# Minibinder variants against an HPr family phosphocarrier protein

The target is an HPr family phosphocarrier protein from Alphaproteobacteria.

Target sequence: MSDTGEPIHSNDNEAHHLTLTLVNRRGLHARAAARFVRELEFFRADVAVSRDGQTVDGRSIMGLLMLGVPCGQTISLTVTGPEAAAAAAALTALVNDGFGERD

Starting binder sequence: SPTVYDLLVREVRMLLGKGRDPKAVLAFIDAVIPRILKDDDPEEREEGKDRMRKMIERAVELVEAAAQ

Here is the predicted structure of the unmutated complex.
Amino acid sequence: MSDTGEPIHSNDNEAHHLTLTLVNRRGLHARAAARFVRELEFFRADVAVSRDGQTVDGRSIMGLLMLGVPCGQTISLTVTGPEAAAAAAALTALVNDGFGERD
Amino acid sequence: SPTVYDLLVREVRMLLGKGRDPKAVLAFIDAVIPRILKDDDPEEREEGKDRMRKMIERAVELVEAAAQ
């Protein structure tokens, strides 16, 4: 019963929670924030980005800039929507790649 | 970079279109300027200051026109 339950509903409706560390020297600065927003635009998903009790919309360049997360610090993501899993994976890869920036 | 400024303009237009208080939008822009200007490239920093100032002036014009 619960074993064969509706995994589709759970997967589609459940939030994906991630904690990611900024590895690029400049952290979540202007160009990195722009990459984050542009990457999220490929997915039917919403992202809330949190640091130290502050939460911003991951689609908001203004919000991301206000967080101002330096290298070595973490952000928490809550990802929801029809493509939440794919978006979470893509954003994880982007952040772990240092937004493509060479340090 | 142009991409950062393009995204900022897009967000400003969206917020105004949703009826967000124009003064609140300008305050957000003013708050993010220092974060953009922390880019390590000195030449890009000066160009960024000029572009940001012009964008703020343009946003003020749009906000004031919309308030009519």

All structures and binding effects here come from computation, not measurement.

## Step 1: L7->K

In terms of predicted binding, L7->K is a large setback from the parent, the best design so far. On the binder's first helix, L7 rests against target A34, V37 and I61. With lysine there, the binder cannot be placed reliably, probably because this nonpolar patch offers nothing to offset a buried charge. The edit is dropped.

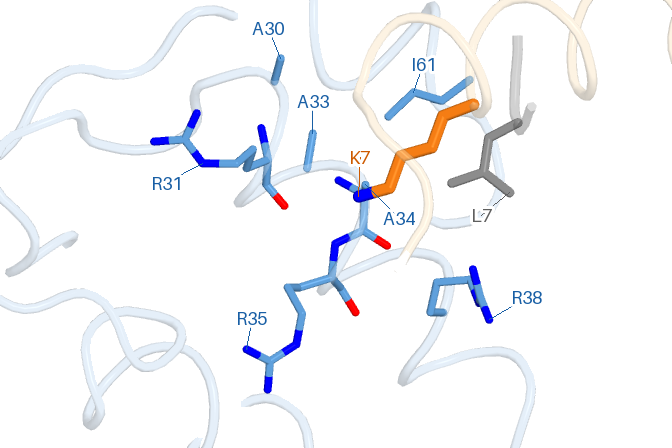
L7->K overlaid on the parent's pose, with the old side chain gray, the new one orange and target residues, including A34 and I61, blue. Here and below, any dashes link polar atoms that lie close in one sampled model; the text goes by what most predictions agree on, which may be fewer bonds.

## Step 2: E11->K and R35->Y

A quick pass on E11->K with R35->Y: the pair seems to hurt predicted binding badly. Binder E11 hydrogen-bonds to target S60 and the backbone of I61 and M62. Binder R35, on the second helix, lies against target L65 and M66 and hydrogen-bonds to the M66 backbone. The variant has no dependable pose. Lysine cannot accept hydrogen bonds as glutamate does, but either edit could be responsible. Neither is kept.

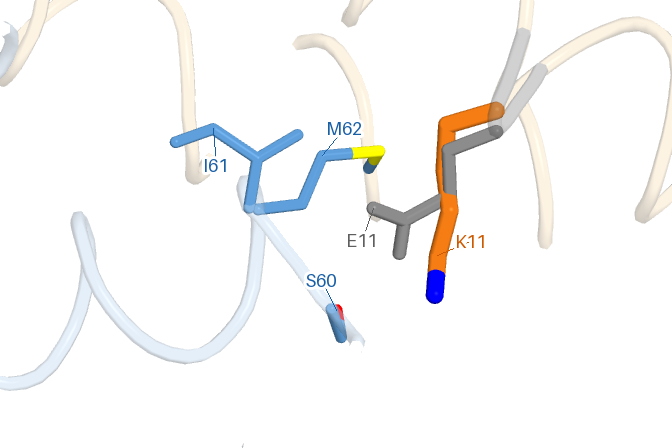
E11->K overlaid on the parent's pose, beside target S60, I61 and M62.

## Step 3: L7->Y, V32->I and D41->W

Should L7->Y, V32->I and D41->W be made, recognition of the target is expected to continue about unaltered. Binder Y7 keeps the leucine's contacts, reaches target R38 and hydrogen-bonds to target E41. Binder I32 meets target M62, L65 and M66 as valine does, while W41, in a binder loop, touches target R31. The added contacts bring no net gain, and the parent stays.

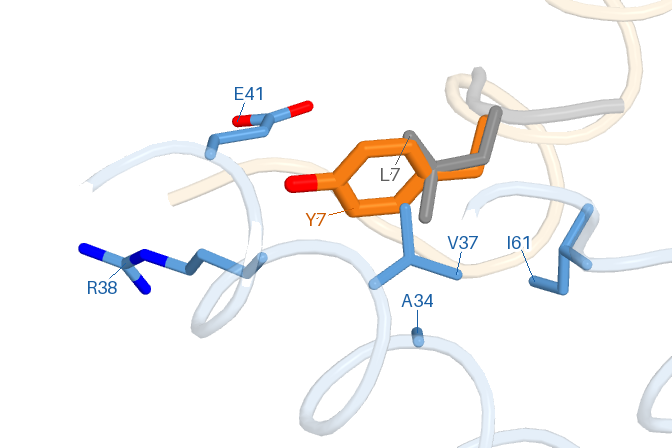
L7->Y among target A34, V37, R38, E41 and I61.

## Step 4: R10->E, R35->E and D39->L

With R10->E, R35->E and D39->L, the binder is predicted to bind the target far less readily. In the parent, binder R10 forms a salt bridge with target E41, and binder D39 with target R26. The edits remove both charge pairings and the arginine that bonds to the target's M66 backbone. No reliable pose emerges, and the individual costs cannot be separated. All three are dropped.

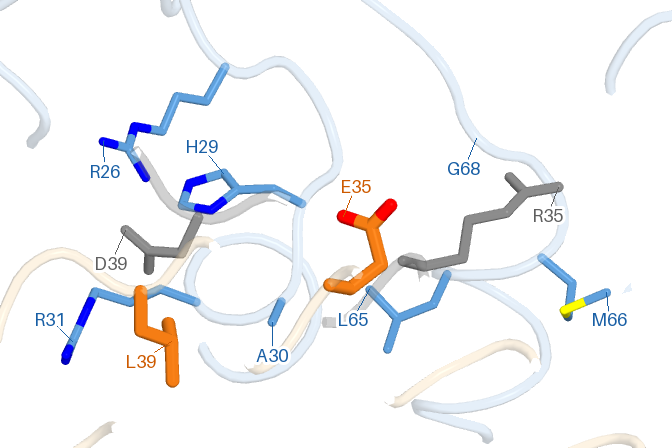
R35->E and D39->L with target residues including R26, H29, L65 and M66.

## Step 5: P2->Q and L8->I

Together, P2->Q and L8->I render the modelled binder more potent at binding the target. Binder position 2 makes no lasting contact with either side chain, and position 8 sits against target M62 before and after. Isoleucine's branching may fit the methionine better, but the contacts do not explain the gain. Both edits enter the parent.

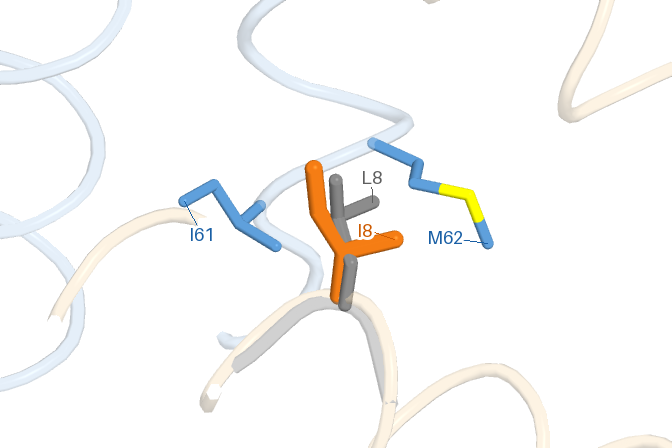
L8->I beside target I61 and M62.

## Step 6: V32->W

For predicted binding, V32->W is a long way backward from the parent. Binder V32 nestles among target M62, L65 and M66, whereas tryptophan reaches only M66. Binder A31 and R35 also lose their packing against that methionine, though binder I29 gains target M62. The large ring seems too bulky to let the second helix lie close. V32 stays.

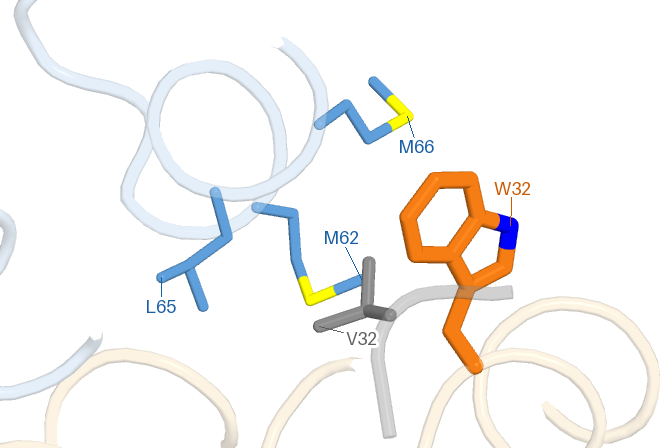
V32->W beside target M62, L65 and M66.

## Step 7: D40->Q

A quick look at D40->Q: it seems to help predicted binding greatly. Binder loop residue D40 pairs with target R26 in the starting design but has no stable contact in the current parent, and Q40 only grazes R26. Elsewhere, binder I8 and E11 gain packing against target I61, the binder's D39 backbone hydrogen-bonds to target R26, and binder T3 leaves target R38. Removing a charge from a run of aspartates may let the loop settle better. The edit is carried forward.

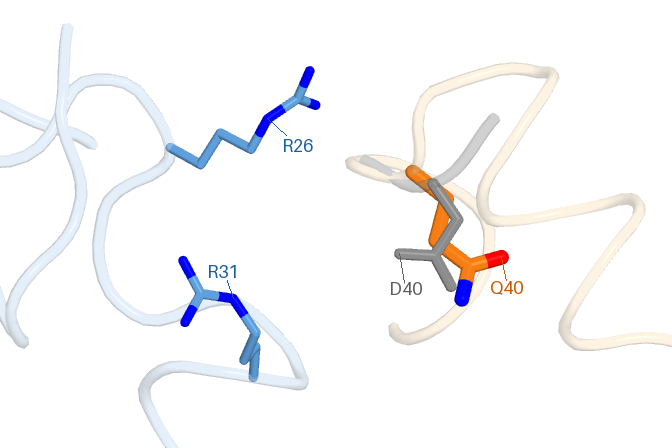
D40->Q near target R26 and R31.

## Step 8: R35->F

If R35->F is made, recognition of the target is predicted to deteriorate. Phenylalanine still covers target L65 and M66 but cannot hydrogen-bond to the M66 backbone, and binder I36 loses touch with target L65. This suggests that arginine's polar tip matters alongside its nonpolar stem. R35 stays.

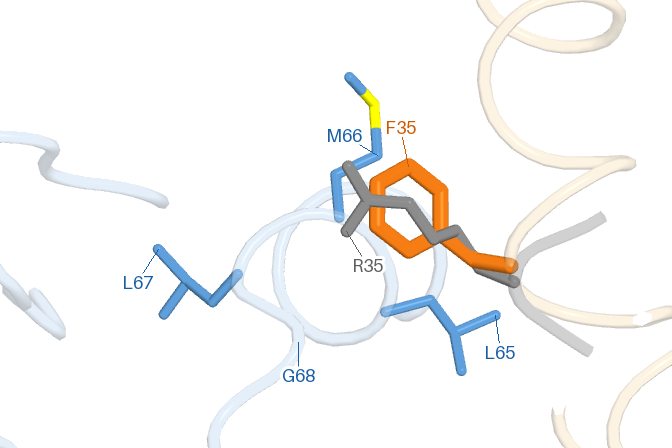
R35->F beside target L65, M66, L67 and G68.

## Step 9: E11->P

Given E11->P, the binder is expected to bind the target much less readily. The carboxylate that bonds to target S60 and the I61 and M62 backbone is gone, and no trustworthy pose remains. Proline also lacks a backbone NH and may distort the binder's first helix. The edit is dropped.

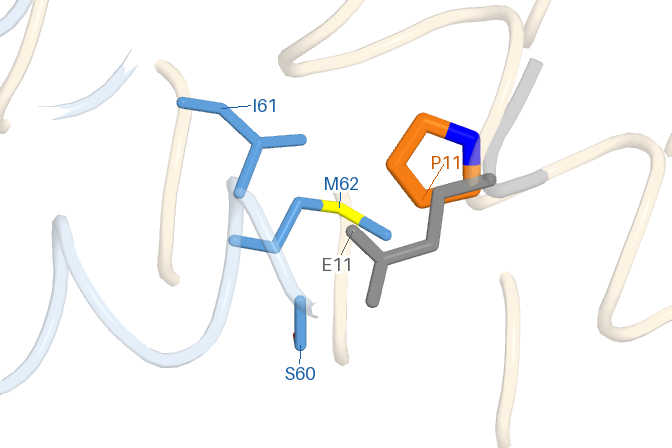
E11->P overlaid on the parent's pose, beside target S60, I61 and M62.

## Step 10: R10->M and F28->N

R10->M and F28->N make the binder less potent in predicted binding. Binder M10 gives up the salt bridge to target E41. Binder N28 still touches target M62, but a small polar amide is probably a poorer partner for methionine than an aromatic ring. This step alone cannot apportion the loss, and neither edit is kept.

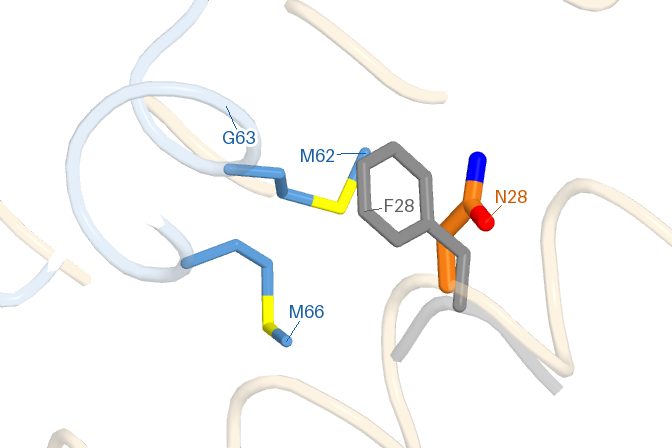
F28->N near target M62, G63 and M66.

## Step 11: S1->Y, V12->Y and I36->F

In terms of computed binding, S1->Y, V12->Y and I36->F together fall far behind the parent. There, binder S1 and V12 only brush target R38 and M62 respectively, while binder I36 leans on target L65. The variant has no convincing placement. The added rings may crowd the interface or disturb the binder's fold, but none can be singled out. The parent stays.

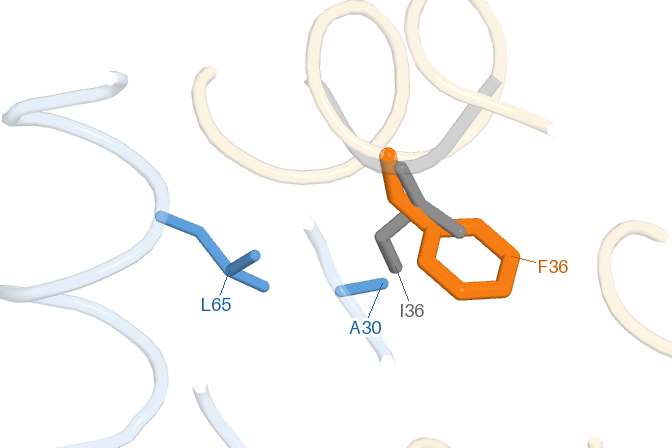
I36->F beside target A30 and L65.

## Step 12: E11->R

A quick pass on E11->R: it seems to hurt modelled binding severely. Arginine finds no lasting target contact, and the binder adopts a different pose. The target's S60, I61 and M62 lie at the start of a helix, where exposed backbone NH groups typically favor an acceptor such as glutamate. A positive hydrogen-bond donor is likely a mismatch. E11 stays.

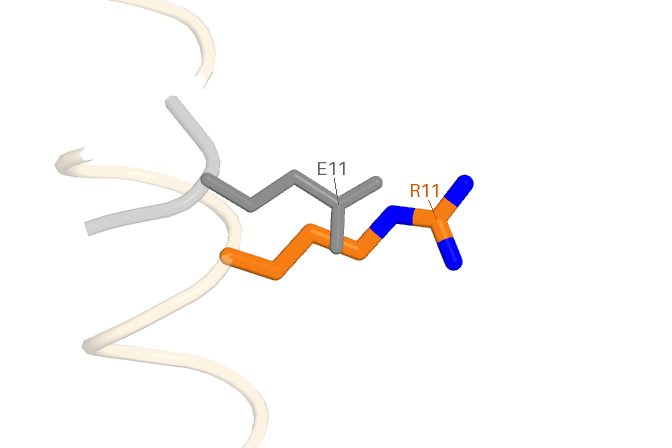
E11->R with the parent overlaid on the variant's pose, where no target residue is near enough to draw.

## Step 13: E11->L, V32->F and D39->Y

Should E11->L, V32->F and D39->Y be made, predicted recognition of the target deteriorates sharply. Leucine cannot replace binder E11's hydrogen bonds, and phenylalanine adds bulk where tryptophan fares poorly. Tyrosine replaces binder D39, which contacts target R26 and H29. Any of these could explain why no reliable pose is found, and all are dropped.

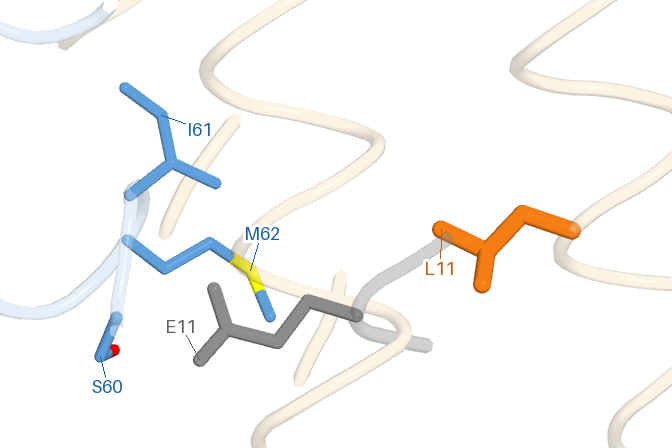
E11->L overlaid on the parent's pose, beside target S60, I61 and M62.

## Step 14: Q2->P, I29->V and D41->T

With Q2->P, I29->V and D41->T, the binder is now predicted to bind the target more readily. Two glancing contacts become firmer: binder P2 against target R38, and binder V29 against target M62. Binder I36 also gains target A30. Binder T41 gives up the salt bridge that D41 makes with target R26 in the parent. Closer packing may outweigh that loss, though no edit is isolated. All three are carried forward.

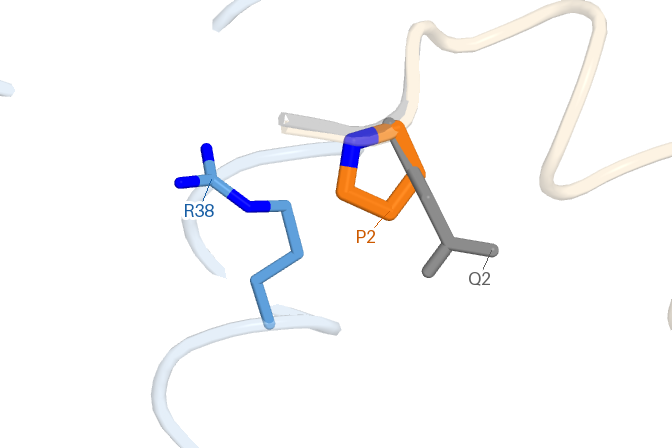
Q2->P beside target R38.

## Step 15: R10->M

R10->M leaves the modelled binder about as potent at binding the target as the parent. The salt bridge to target E41 disappears, and methionine makes no stable contact in its place. The bridge therefore seems dispensable, which points to F28->N as the likelier cause of the loss in step 10, although the parents differ. The edit is not kept.

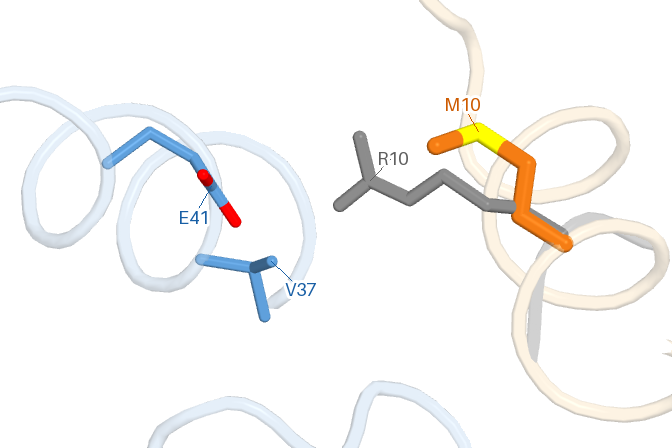
R10->M near target V37 and E41.

## Step 16: L15->Y

In predicted binding, L15->Y is a large setback from the parent. Binder L15 only skims target M62, and tyrosine holds no steady contact. Binder I8 and E11 lose packing against target I61, and binder I36 loses target A30, while binder L7 gains target R38. The ring may shift how the helices sit, so that a peripheral edit loosens the center. L15 stays.

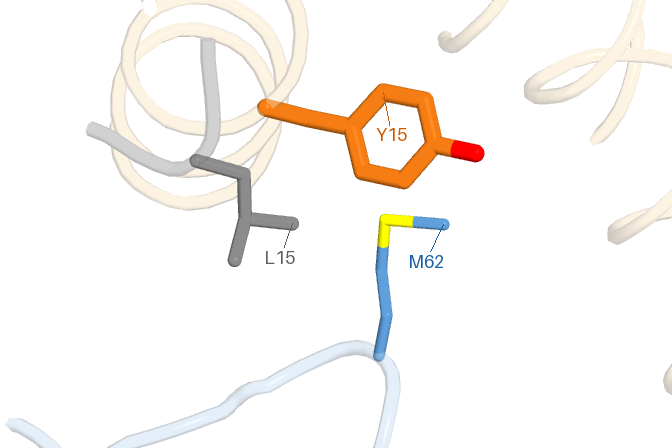
L15->Y near target M62.

## The resulting design

The best design overall comes from step 14, and its predicted binding is far better than the start's, with a confidently modelled interface. It carries L8->I, I29->V, D40->Q and D41->T, with position 2 back at proline.

Final binder sequence: SPTVYDLIVREVRMLLGKGRDPKAVLAFVDAVIPRILKDQTPEEREEGKDRMRKMIERAVELVEAAAQ

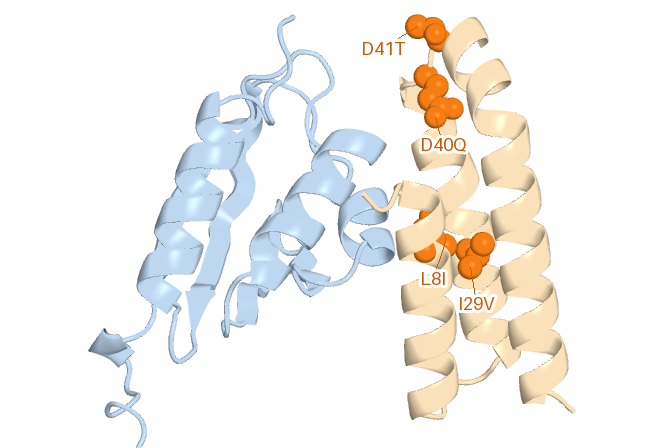
The final complex, with the target pale blue, the binder pale orange and side chains that differ from the start as orange spheres.

## What this target wants from a binder

The predictions favor glutamate at binder position 11, hydrogen-bonded to target S60 and the backbone of I61 and M62. Every variant that replaces it fares far worse, including proline and arginine as single edits.

Around it, they favor nonpolar side chains of fitting size. Binder L7 covers target A34, V37 and I61, where tyrosine appears tolerated and lysine does not. Binder I8, F28, V29, A31, V32 and I36 together cover target I61, M62, L65 and M66. Position 32 seems to suit valine or isoleucine, and position 28 probably prefers its ring to a small polar group. At binder position 35, arginine supplies both packing and a hydrogen bond to the target's backbone.

At the edge, the models prefer glutamine to aspartate at binder position 40 and show little need for binder R10's salt bridge. They disfavor a positive charge at binder positions 7 and 11, and large rings at positions 15 and 32.